# Mutating a minibinder against a family 2 glycosyl transferase

A lone arginine stood on a loop at the binding site, which was otherwise largely helical and rich in alanine, valine and leucine. The target was a family 2 glycosyl transferase from Hyphomicrobiales, or possibly one domain of it.

Target sequence: MVTFLFFTRNDSAALAHSLVPLVHDAVEGHVSEVVVADSGSTDSTADLADAAGCRMVQLPETSLRDVVAGARADWIVVLEPGARLAEGWHNAVMDHVMRPESAAACFRPARKGGWFARIFRSVAARRGPLARGLVIARAQALANLSANARSGEDLIRGLALKVLDAEIEPAPKD

Starting 63-residue minibinder: SRERRAELRAQLEELEVETEADRPKNVHLVRLVKVLLMFIEDIPIAEIEEKIAFIREWRREHA

The predicted pose of the binder on its target:
Amino acid sequence: MVTFLFFTRNDSAALAHSLVPLVHDAVEGHVSEVVVADSGSTDSTADLADAAGCRMVQLPETSLRDVVAGARADWIVVLEPGARLAEGWHNAVMDHVMRPESAAACFRPARKGGWFARIFRSVAARRGPLARGLVIARAQALANLSANARSGEDLIRGLALKVLDAEIEPAPKD
Amino acid sequence: SRERRAELRAQLEELEVETEADRPKNVHLVRLVKVLLMFIEDIPIAEIEEKIAFIREWRREHA
């Protein structure tokens, strides 16, 4: 089981789209919780998180370190709102966790949507470090966080990432 | 369409009542699908139909 972590600001529709494929995983017991770390949304993000049973925390009132420390699962999967995990992600994560090294990891961008979008839309190709997700042990995340860590990008900064054998469709950019 | 969405909502409400009666610890999963139908105006109908079918099959396998 994993803790999903989303960093949101005015992302109600995007968050809902990310949750759609996770219904199967929730039914199958692969999801310990969904945490929504919100930075002052004024849209229906909070209403969606509450109705969907997500645990909502407010940044910066809750520090990033406290968000990570409070995760229920030993492994955290960070996704951008709007990103969609393909089937098979849980098996790929479990195979990775059982390896002795347990390095931080990401997913492979979906060939159909991600590859095509990156080739023909240069802005889409430059989404940032969390576009392919982050899979990280809670203990490693805590050990790697700097005192100044404030964002999801700070969780991934400086990490060498293994690419797991499972696909992610990165969030569409406007 | 509005008619197709209304039909799916009715199916989810029926499934919610059934699940609350025999699987009360899992009723939140049906409610999650209802929430997604409510919050995504342009959700493809086929995605919601698939979630309903998946939950119904899951309930049969764990009867």

Nothing was measured at the bench; every structure and effect described here was computed.

Initially, the binder's helix 2 lay across the target's nonpolar side chains, while helix 3 reached target H24, V27, E28 and the arginine, R84. Each variant was built from the best design so far, the incumbent, and compared with it. Mutated positions always refer to the binder.

## E to Y at position 47

Binder E47, in helix 3, formed a salt bridge with target R84. With tyrosine there, the predicted result was a large loss of binding relative to the incumbent. No reliable pose emerged. A neutral ring cannot replace a charge pair, which probably helped anchor the starting design.

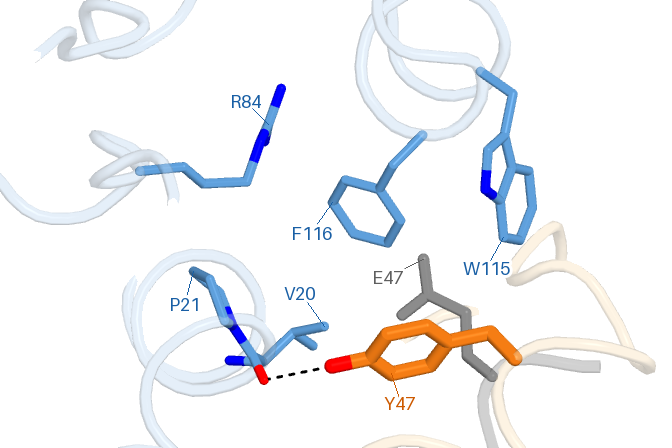
E to Y at position 47 near target V20, P21 and R84, with the old side chain gray, the new one orange and target residues blue. Dashes in these pictures mark polar contacts in a single prediction; the text goes by what most predictions agree on, which may be fewer bonds.

## F to L at position 39, I to V at 40, E to L at 47 and K to M at 51

Binder F39 touched target D47 and L48, I40 touched A16 and H17, E47 paired with R84, and K51 lay against V20, V23 and H24. After these mutations, the incumbent remained by far the better predicted binder. The variant could not be placed with confidence. Losing the acid again was a plausible cause, but no mutation was isolated.

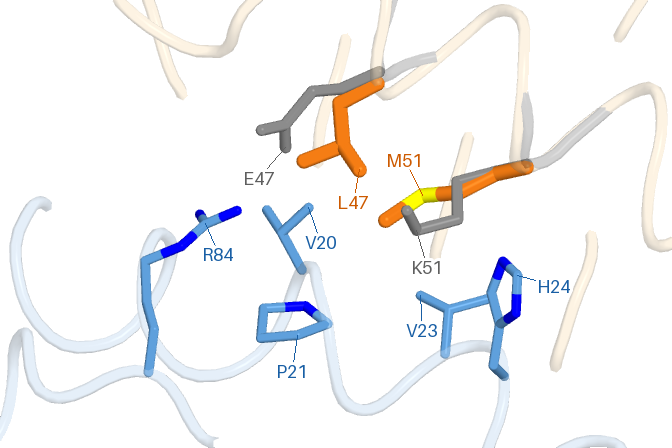
E to L at position 47 and K to M at 51, laid onto the earlier pose, near target V20, H24 and R84.

## F to M at position 54

Binder F54, in helix 3, rested against target H24, V27 and E28. With methionine, modelled binding moved downward. M54 no longer reached target E28, and binder E50 and K51 lost their hold on target H24. A flexible chain seemed to support this patch less well than a flat ring.

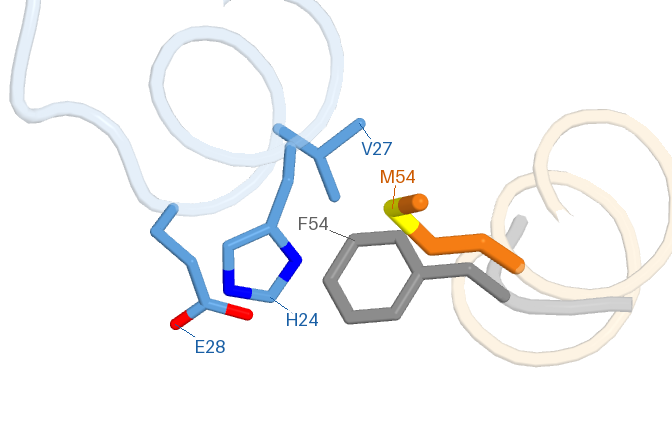
F to M at position 54, beside target H24, V27 and E28.

## L to G at position 36

Binder L36, in helix 2, covered target A16, L19 and V20. The glycine variant was predicted to associate less readily than the incumbent. G36 only grazed target V20, although binder L32 now reached L19. Glycine strips away nonpolar surface and tends to loosen helices, and either could have accounted for the loss.

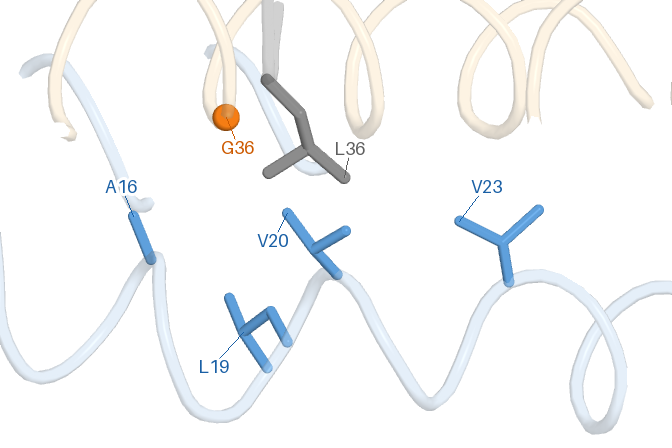
L to G at position 36, facing target A16, L19, V20 and V23.

## E to P at position 47

Proline next replaced the glutamate that paired with target R84. Computed affinity decreased sharply, and no credible pose was found. Proline can distort a helix, but the feature shared by every substitution here was removal of the negative charge.

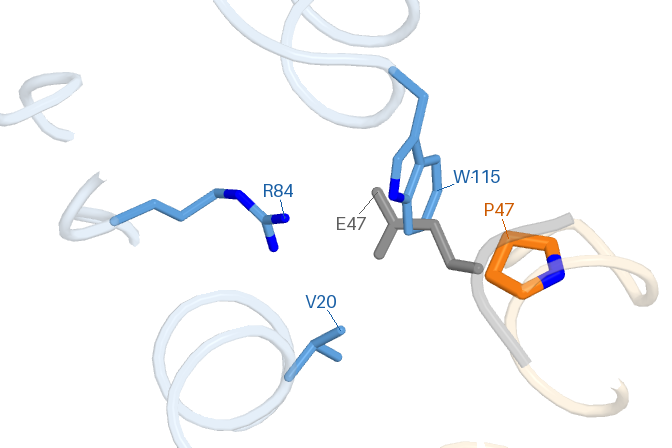
P in place of E at position 47, near target V20, R84 and W115.

## F to Y at position 39

This mutation added a hydroxyl to the helix 2 ring that touched target D47 and L48. The predicted interaction suffered. Y39 kept target L48 and traded D47 for S44. Binder D42 gained a hydrogen bond to target H17, but binder F54 slipped off E28, suggesting that a small local adjustment had a cost elsewhere.

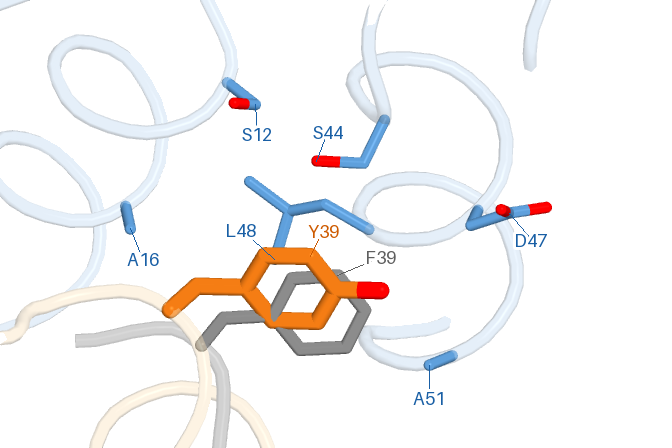
F to Y at position 39, among target S44, D47, L48 and A51.

## V to T at position 35

Binder V35, in helix 2, sat against target A51. Threonine brought a loss in predicted binding. It still touched A51, but binder E50 lost its hydrogen bond to target H24, and binder F54 left E28. Threonine is shaped like valine, so its hydroxyl was probably a poor fit for these nonpolar surroundings.

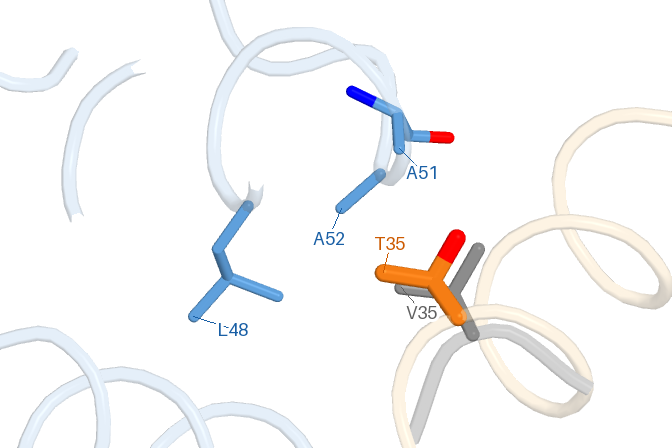
V to T at position 35, next to target L48, A51 and A52.

## I to E at position 43

Binder I43, in the loop between helices 2 and 3, only brushed target V20. The glutamate variant outperformed the incumbent as a predicted binder and replaced it.

E43 formed a salt bridge with target R84, and the pose shifted. Binder H28 arrived at target A26 and V27, and binder R31 at A52, while binder L29, L32 and V33 gave up A26, A52 and V23, respectively. An underused position had apparently become a charged anchor.

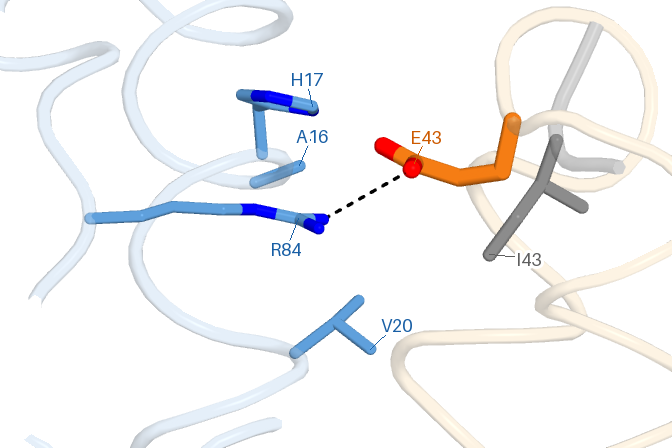
I to E at position 43, with target H17, V20 and R84.

## F to W at position 54

In the new incumbent, binder F54 still touched target H24, V27 and E28. With tryptophan, modelled binding moved neither up nor down to any clear degree, so phenylalanine stayed. W54 kept those neighbours and added a hydrogen bond to H24. The patch seemed to accept a larger ring without rewarding it.

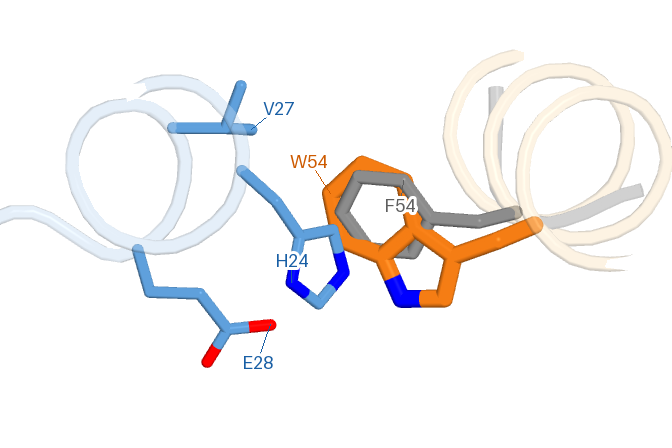
F to W at position 54, against target H24, V27 and E28.

## H to M at position 28

Binder H28, early in helix 2, met target A26 and V27. The methionine variant was predicted to associate far less readily. M28 touched the same residues, but binder L32 lost target H24 and binder F54 lost E28. The local contacts did not explain so large a drop.

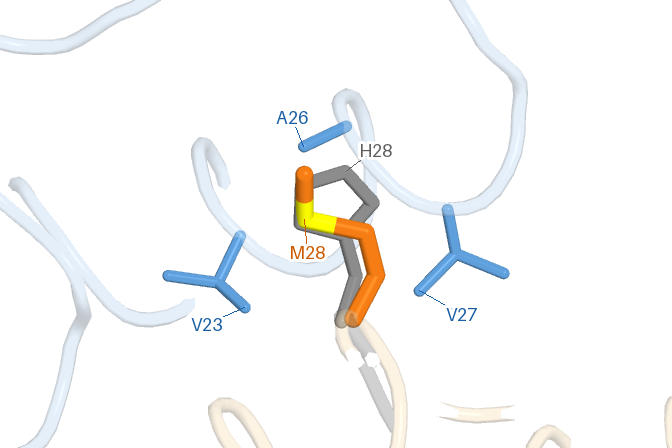
H to M at position 28, near target V23, A26 and V27.

## R to I at position 31, F to W at 39, E to I at 43 and F to L at 54

Binder R31 touched target A52 and G53, and F39 now lay against S12, A13, A16 and L48. Binder E43 paired with R84, and F54 covered H24, V27 and E28. Computed affinity fell steeply, leaving no trustworthy pose. Removing the new salt bridge and the ring at 54 may have contributed, but the effects could not be separated.

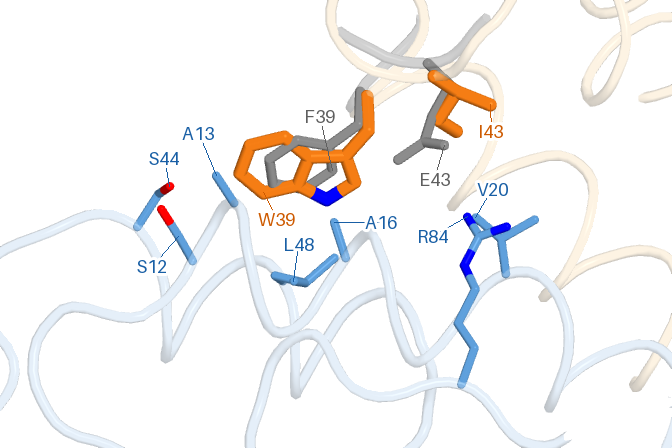
F to W at position 39 and E to I at 43, with target A16, V20, L48 and R84.

## H to N at position 28

Asparagine replaced the histidine lying against target A26 and V27. The predicted interaction benefited greatly, and this variant became the incumbent. N28 kept those contacts and hydrogen-bonded to the backbone of target A26. A short amide probably suited that backbone better than histidine did, whereas methionine had no comparable bond to offer.

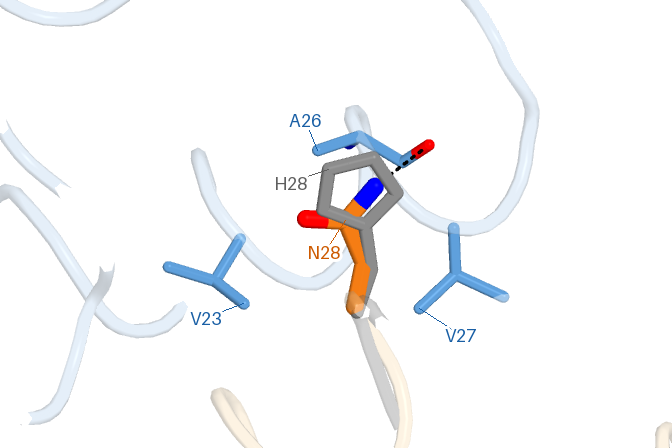
N in place of H at position 28, beside target V23, A26 and V27.

## P to D at position 24, N to Q at 26, M to F at 38 and F to H at 39

Binder P24, in helix 1, had no lasting target contact, while loop residue N26 touched target V27 and hydrogen-bonded to its backbone. Binder M38 met target D47 and L48, and F39 met S12, A13, A16 and L48. The result was a gain in predicted binding, and all four mutations were carried forward.

Binder D24 made no lasting contact either, and Q26 touched V27 without the hydrogen bond. Binder F38 spread over target S12, A16, S44 and L48, largely the former territory of F39, while H39 lay against A16, H17 and V20. Binder V35 moved onto target L19 and V20, and K34 reached A51.

Binder E47 lost its salt bridge to R84, and K51 its hydrogen bond to target H24. Improved packing along helix 2 may have outweighed these losses, though no single mutation could be credited.

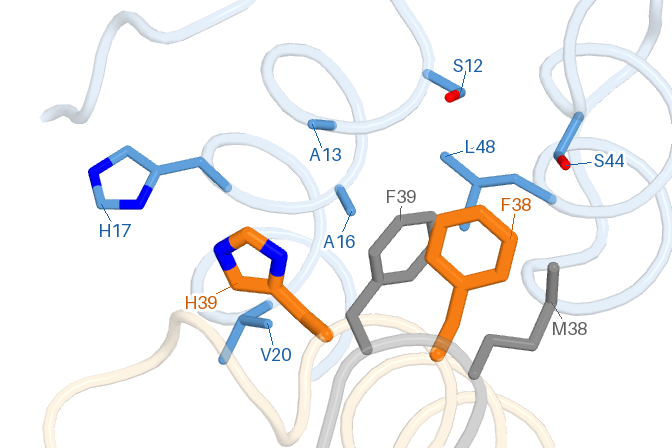
M to F at position 38 and F to H at 39, over target S12, A16, H17, V20, S44 and L48.

## R to Q at position 31

Binder R31, in helix 2, leaned on target A52 and G53. The glutamine variant roughly matched the incumbent in predicted binding and was not adopted. Q31 touched the same residues, suggesting that the positive charge mattered little here.

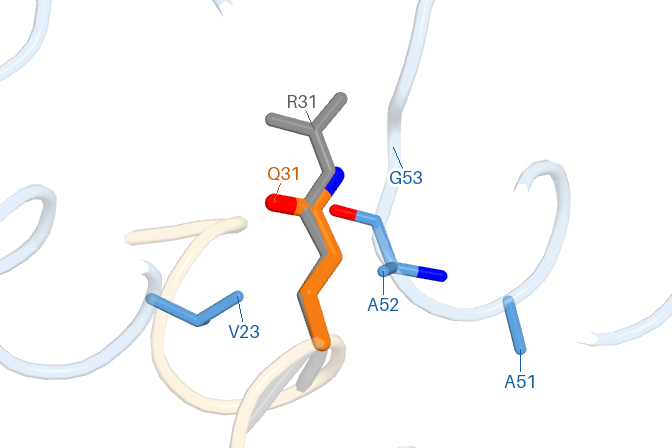
R to Q at position 31, by target A51, A52 and G53.

## E to K at position 43

Binder E43 touched target V20 and paired with R84. With lysine, modelled binding moved far downward. K43 kept V20, but the salt bridge vanished, the pose shifted, and binder F38 lost target S12 and A16. Repulsion from the arginine was the likely cause.

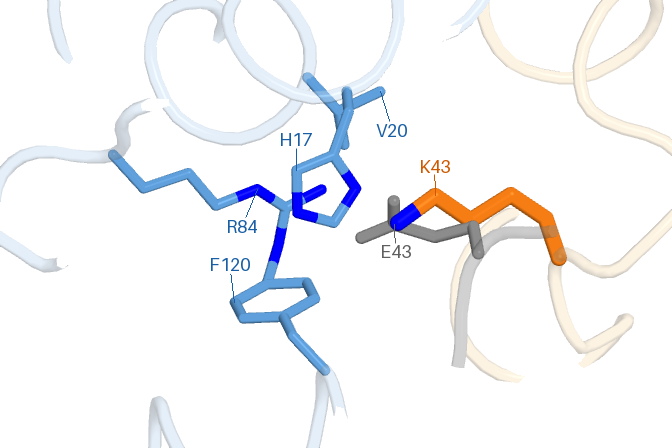
E to K at position 43, near target H17, V20 and R84.

## F to Q at position 38

Binder F38 covered target S12, A16, S44 and L48. The glutamine variant was predicted to associate much less readily. Q38 held no persistent contact with the target. The small side chains lining this patch probably left room that a broad ring filled and a flexible amide did not.

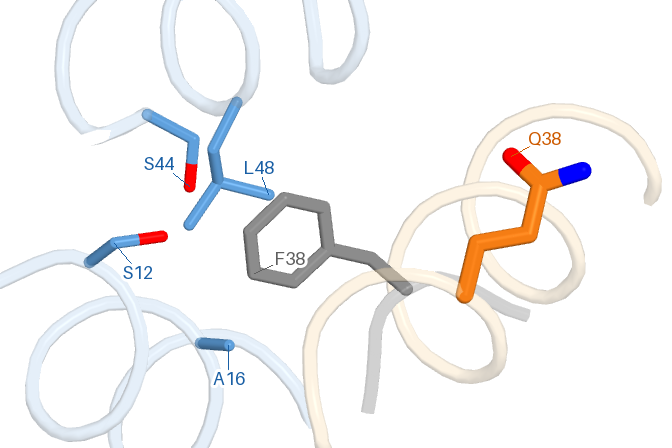
F to Q at position 38, facing target S12, A16, S44 and L48.

## Q to L at position 26

Binder Q26, in the loop before helix 2, touched target V27. With leucine, computed affinity dropped heavily, and the complex had no dependable pose. The contact with valine did not explain this. Asparagine and glutamine had both been accommodated, so the loop may have needed a polar residue.

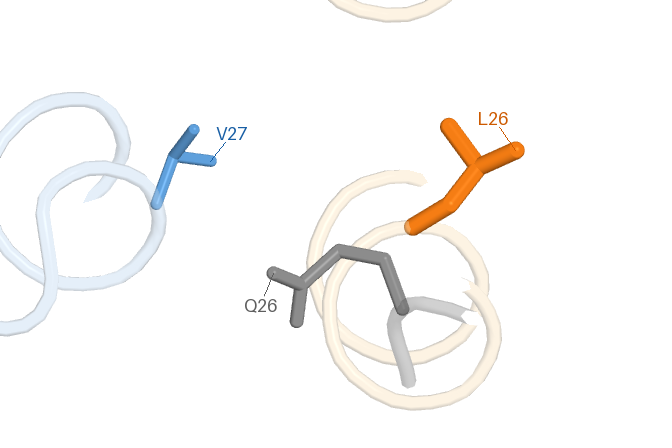
Q to L at position 26, next to target V27.

## F to Q at position 54

Glutamine replaced the ring spanning target H24, V27 and E28. The predicted interaction suffered badly. Q54 touched and hydrogen-bonded to H24 but lost V27 and E28. As with methionine and tryptophan, the outcome seemed to follow coverage of the patch more than hydrogen bonding.

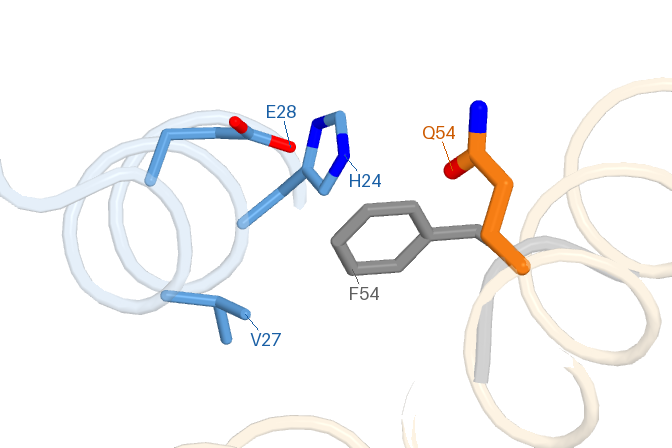
Q in place of F at position 54, near target H24, V27 and E28.

## The best design and the target's preferences

The best design carried D24, Q26, N28, F38, H39 and E43. It was predicted to bind far better than the starting design, with a confidently modelled interface.

Final sequence: SRERRAELRAQLEELEVETEADRDKQVNLVRLVKVLLFHIEDEPIAEIEEKIAFIREWRREHA

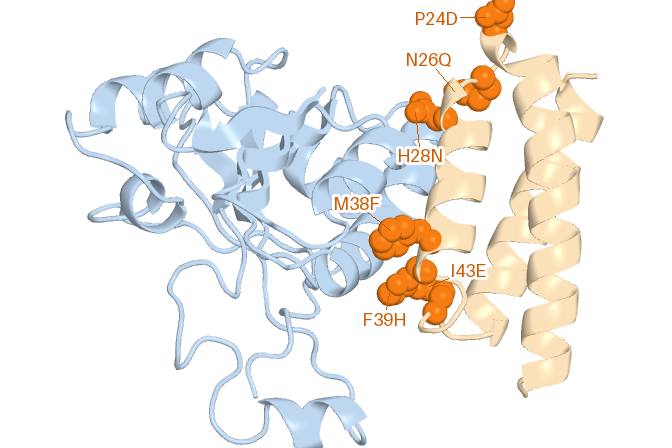
The whole final complex, with the target pale blue, the binder pale orange and the side chains that differ from the start as orange spheres.

The predictions favored an acid facing target R84, supplied first by binder position 47 and finally by 43. They favored asparagine at binder position 28, where it reached the backbone of target A26, and a polar amide at 26.

They also favored aromatic rings on either side of the site: phenylalanine at binder position 38 over target S12, A16, S44 and L48, and phenylalanine or tryptophan at 54 over target H24, V27 and E28. Between these, binder L32, V35 and L36 provided nonpolar cover for target L19, V20, V23 and A52, although 35 and 36 were varied only in the starting pose. Position 31 accepted arginine or glutamine.

The predictions disfavored removing the acid paired with R84 or putting lysine there, placing leucine at 26 or methionine at 28, and replacing the rings at 38 or 54 with flexible chains. In the starting pose, they also went against threonine at 35, glycine at 36 and tyrosine at 39.